# A nanobody against a Rhodobacterales dihydrodipicolinate reductase

The target is a Rhodobacterales protein annotated as dihydrodipicolinate reductase, possibly a single domain of it. The site spans several strands and their adjoining loops.

Target sequence: MSRLFKTLSLSAAVFGLLATSALAEGFQRVEDEANFVKLVKDRDLKRFGIRLQVSDSGQIVGRAFGQDVTGKWDWQNGFFCRDLYLSGKALDPDNCQLVEVRGNTVRFTSDMGRGDSAALRIE

Starting nanobody: EVQLVESGGGLVKPGGSLRLSCAASGFTFSDYAMAWFRQAPGKEREFVSAIYPDGSTYYADSVKGRFTISRDNAKNSLYLQMNSLRAEDTAVYYCAAFDPFKIDSDNDYWGQGTLVTVSS

On the target, Phe48, Phe65 and Gly66 offer loop surfaces for packing, while the strands carry charged Arg47, Arg82 and Asp116. Numbering runs sequentially along each chain, following no antibody convention.

Every structure and outcome here is computed, and none rests on a binding measurement. All mutations are in the nanobody, and each candidate is built on and compared with the incumbent, the best design so far.

## Tyr58 to aspartate

Aspartate in place of Tyr58 is predicted to weaken binding greatly. This CDR2 tyrosine lies against target Gly66 and Gln67, hydrogen bonding to the latter. The candidate cannot be placed reliably, so a poor fit for negative charge here is only an inference.

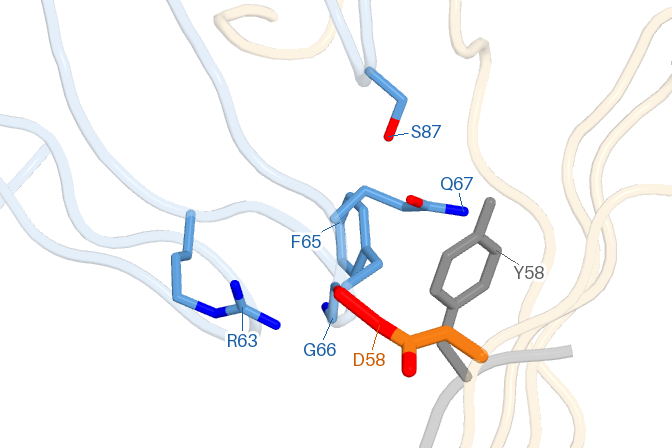
Aspartate (orange) in place of Tyr58 (gray), with target Arg63, Phe65, Gly66, Gln67 and Ser87 (blue). Here and below, any dashes link polar atoms that lie close in one sampled model; some don't hold up in repeat predictions, and the text doesn't count them.

## Phe98 to serine, Asp104 to arginine

With serine in place of Phe98 and arginine in place of Asp104, both in CDR3, predicted affinity decreases. Originally Phe98 meets target Phe65, and Asp104 forms a salt bridge with target Arg82. The new arrangement is uncertain, but lost packing or repulsion between arginines could be responsible.

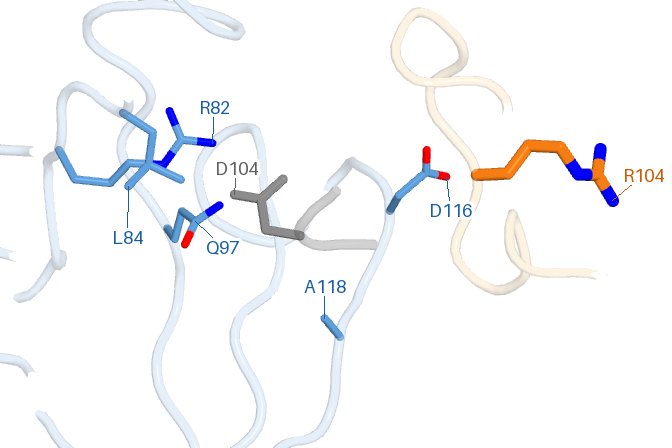
Arginine in place of Asp104, overlaid on the incumbent's pose, with target Arg82, Leu84 and Gln97.

## Asp54 to asparagine, Phe98 to tyrosine

The candidate with asparagine in place of Asp54 and tyrosine in place of Phe98 scores below the incumbent. The tyrosine still meets target Phe65, whereas neutral asparagine gives up CDR2's salt bridge to target Lys89. Either the missing charge or the added hydroxyl may be costly.

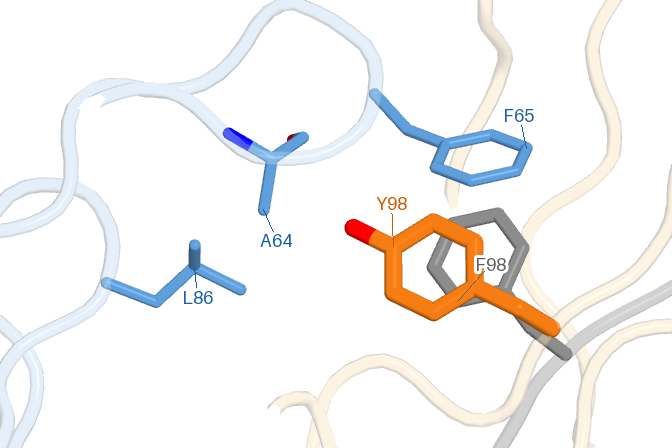
Tyrosine in place of Phe98, with target Ala64, Phe65 and Leu86.

## Tyr58 to aspartate, Phe98 to tyrosine

Combining aspartate in place of Tyr58 with tyrosine in place of Phe98 is predicted to be severely damaging. No dependable complex emerges, as with the aspartate alone, which may account for the loss.

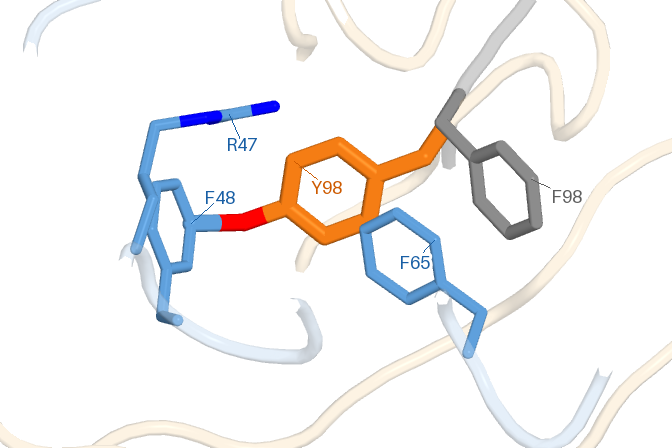
Tyrosine in place of Phe98, with target Arg47, Phe48 and Phe65.

## Phe98 to isoleucine

Isoleucine in place of Phe98 is predicted to be tolerated, without gain. It keeps the contact with target Phe65, which binder Ile103 now also reaches, although some contacts elsewhere lapse. An aromatic ring seems dispensable here.

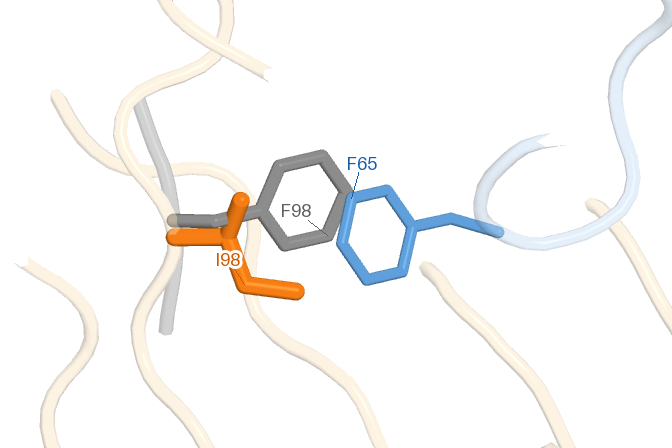
Isoleucine in place of Phe98, with target Phe65.

## Tyr58 to tryptophan, Ser105 to isoleucine

With tryptophan in place of Tyr58 and isoleucine in place of Ser105, the nanobody is predicted to bind worse. The first adds bulk near target Gln67; the second puts hydrocarbon where CDR3's serine touched target Asp116. Without a reliable complex, the cause remains open.

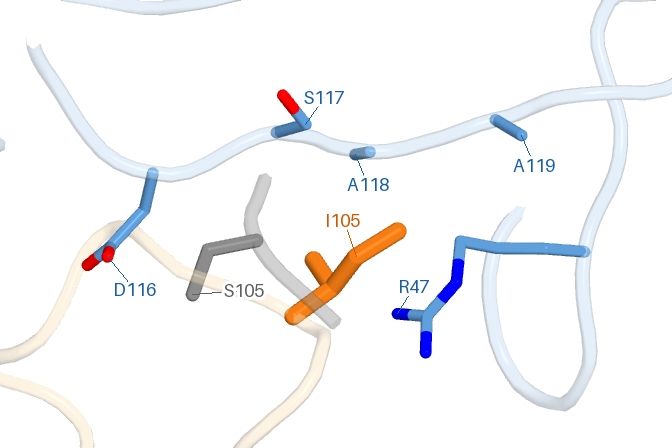
Isoleucine in place of Ser105, overlaid on the incumbent's pose, with target Arg47, Asp116 and Ser117.

## Asn107 to serine

Serine in place of Asn107 leaves predicted affinity about level. A CDR3 hydrogen bond to target Asp116 disappears, suggesting that it contributes little.

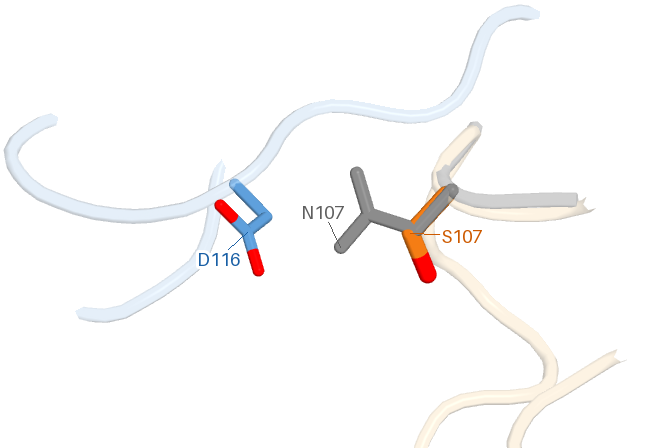
Serine in place of Asn107, with target Asp116.

## Tyr52 to asparagine, Asp108 to glutamate

Asparagine in place of Tyr52 and glutamate in place of Asp108 together score on a par with the incumbent. In CDR2, asparagine retains a hydrogen bond to target Gln67 but loses that to the target's Phe65 backbone. In CDR3, glutamate preserves the salt bridge to target Arg47, apparently accommodating its extra length.

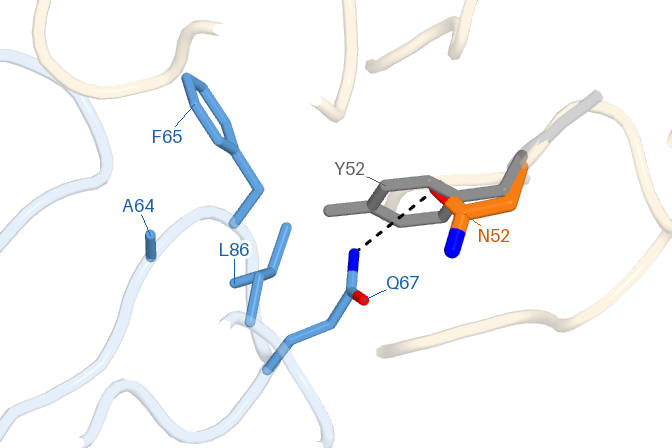
Asparagine in place of Tyr52, with target Ala64, Phe65 and Gln67.

## Tyr52 to histidine, Asp104 to tyrosine

Predicted affinity hardly moves with histidine in place of Tyr52 and tyrosine in place of Asp104. Histidine still hydrogen bonds to target Gln67. The new tyrosine forfeits the salt bridge to target Arg82 and rests on target Asp92, while binder Phe101 reaches target Leu91. Gains may offset losses.

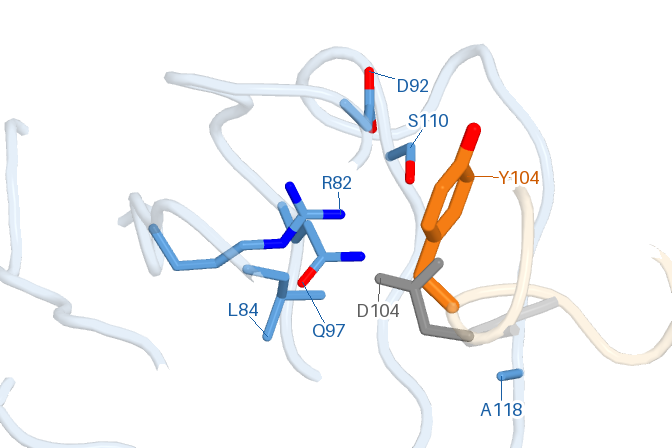
Tyrosine in place of Asp104, with target Arg82, Asp92 and Gln97.

## Phe98 to tryptophan, Ser105 to glutamate

Tryptophan in place of Phe98, paired with glutamate in place of Ser105, is predicted to weaken binding. The larger ring still meets target Phe65. Glutamate gains a backbone hydrogen bond to target Arg47 but brings negative charge beside target Asp116, a plausible penalty. The starting design remains the incumbent.

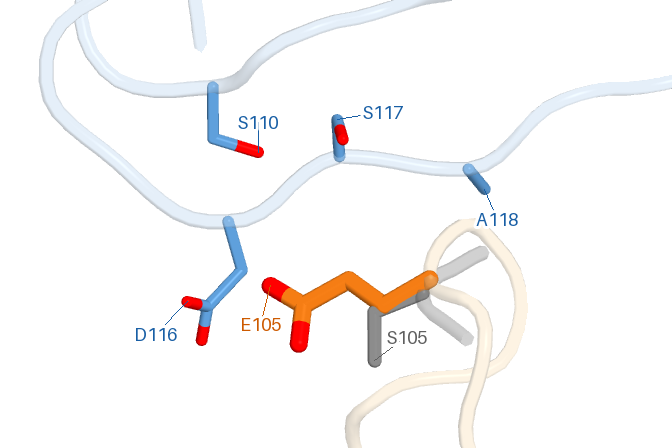
Glutamate in place of Ser105, with target Ser110, Asp116 and Ser117.

## Ala33 to leucine, Ser105 to tyrosine

With leucine in place of Ala33 and tyrosine in place of Ser105, predicted affinity increases, and both are carried forward. Leucine extends from CDR1 to target Phe65, where alanine made no lasting contact. Tyrosine reaches well beyond the serine, hydrogen bonding to target Arg82, Asp92 and Gln97 and lying against target Ser110, Asp116 and Ser117. A ring tipped with a hydroxyl seems suited to this polar surface, though either mutation could supply the gain.

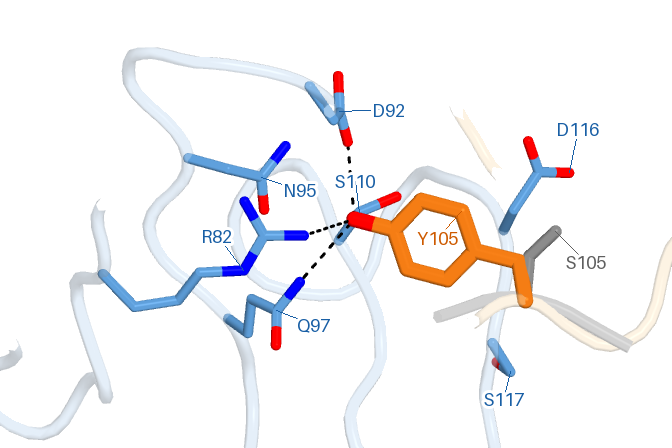
Tyrosine in place of Ser105, with target Arg82, Asp92, Gln97 and Asp116.

## Pro100 to tyrosine

Tyrosine in place of Pro100 is predicted to be advantageous and joins the incumbent. The CDR3 proline only grazed target Leu91; tyrosine leans on target Lys89, whose long, positively tipped side chain suits an aromatic partner. Binder Tyr52 also gains hydrogen bonds to the target backbone at Ala64 and Phe65, so some benefit may be indirect.

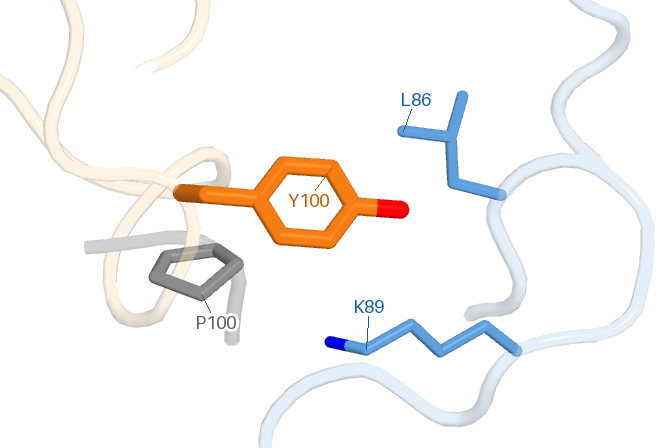
Tyrosine in place of Pro100, with target Leu86 and Lys89.

## Ser56 to histidine, Asp106 to isoleucine

Histidine in place of Ser56 with isoleucine in place of Asp106 scores far below the incumbent. In CDR2, histidine loses only a glancing contact with target Gln67. In CDR3, isoleucine abolishes a salt bridge to target Arg47 and hydrogen bonds to the target backbone at Ser117 and Ala119, making it the likelier cause.

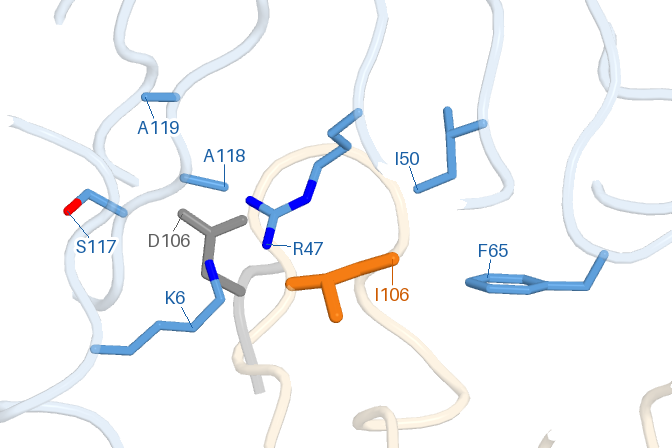
Isoleucine in place of Asp106, with target Arg47, Ser117, Ala118 and Ala119.

## Ile103 to aspartate, Asp108 to arginine

With aspartate in place of Ile103 and arginine in place of Asp108, predicted affinity decreases sharply. CDR3 loses both hydrophobic contact with target Phe65 and Leu91 and a salt bridge to target Arg47. Both new charges look mismatched, but the nanobody also docks differently, obscuring their separate effects.

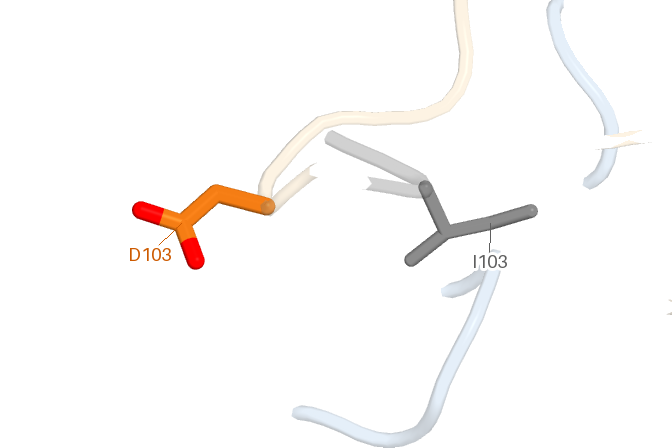
Aspartate in place of Ile103, with the old binder overlaid on the new pose and no target residue near enough to draw.

## Ser56 to arginine

Arginine in place of Ser56 is predicted to be damaging. Both side chains merely brush target Gln67, so the contacts do not explain the result.

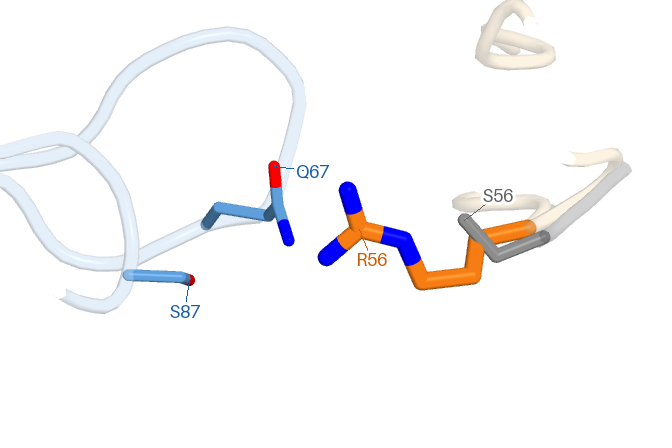
Arginine in place of Ser56, with target Gln67 and Ser87.

## Tyr58 to serine, Phe101 to glutamate

The candidate with serine in place of Tyr58 and glutamate in place of Phe101 is predicted to bind better and becomes the incumbent. Serine stays against target Gly66 and trades contact with target Gln67 for a hydrogen bond to the target's Phe65 backbone. Binder framework residues Phe37 and Phe47 regain contacts with this loop, perhaps reflecting a closer fit. CDR3 position 101 has no persistent target contact before or after, yet may contribute.

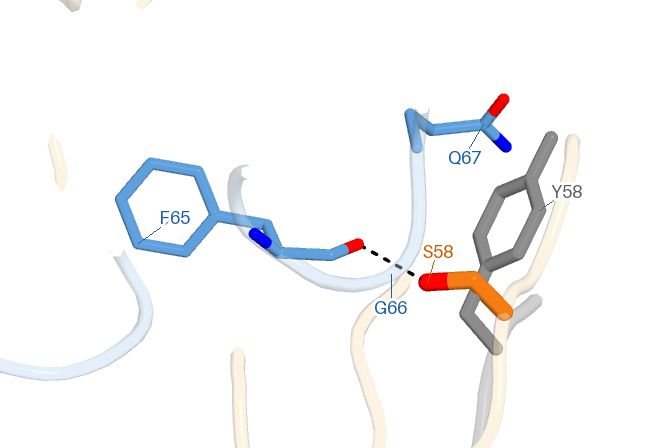
Serine in place of Tyr58, with target Phe65, Gly66 and Gln67.

## Leu33 to phenylalanine, Asp106 to asparagine

Phenylalanine in place of Leu33 and asparagine in place of Asp106 are together predicted to weaken binding greatly. Phenylalanine still touches target Phe65. Asparagine keeps the bonds to the target backbone, but offers target Arg47 a neutral hydrogen bond instead of a salt bridge. Lost charge is a plausible cause, as is crowding by the ring.

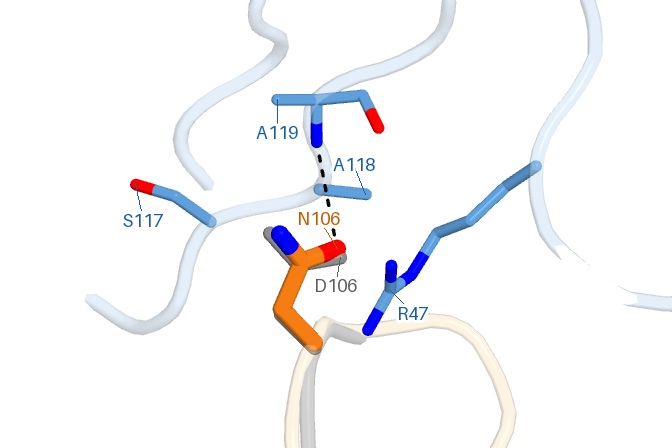
Asparagine in place of Asp106, with target Arg47, Ser117, Ala118 and Ala119.

## The resulting design

The best design carries Leu33, Ser58, Tyr100, Glu101 and Tyr105. It is predicted to bind far better than the starting nanobody, with a confidently modelled interface.

Final sequence: EVQLVESGGGLVKPGGSLRLSCAASGFTFSDYLMAWFRQAPGKEREFVSAIYPDGSTSYADSVKGRFTISRDNAKNSLYLQMNSLRAEDTAVYYCAAFDYEKIDYDNDYWGQGTLVTVSS

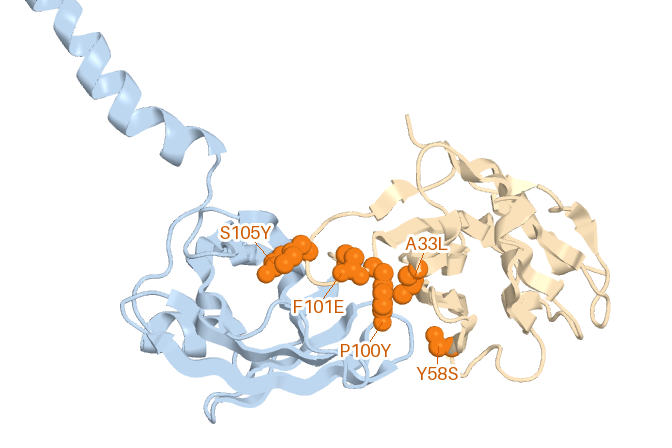
The final complex, with the target pale blue, the binder pale orange and mutated side chains as orange spheres.

## What this target wants

The predictions favor hydrophobic side chains around target Phe65, supplied by binder Leu33, Phe37, Phe47, Phe98 and Ile103, while binder Phe37, Arg45 and Trp110 cover target Phe48. They favor acids at binder positions 106 and 108, facing target Arg47. Elsewhere on the binder, the preferred combination has Tyr100 against target Lys89, Tyr105 across the polar patch around target Gln97, and small, neutral Ser58 beside the loop backbone. Binder positions 52, 104 and 107 appear more forgiving.

The predictions argue against aspartate at binder position 58 and arginine at 56. Less certainly, because these mutations come in pairs, they also discourage removing the charge at 106, reversing it at 104 or 108, and placing an acid at 103 or 105.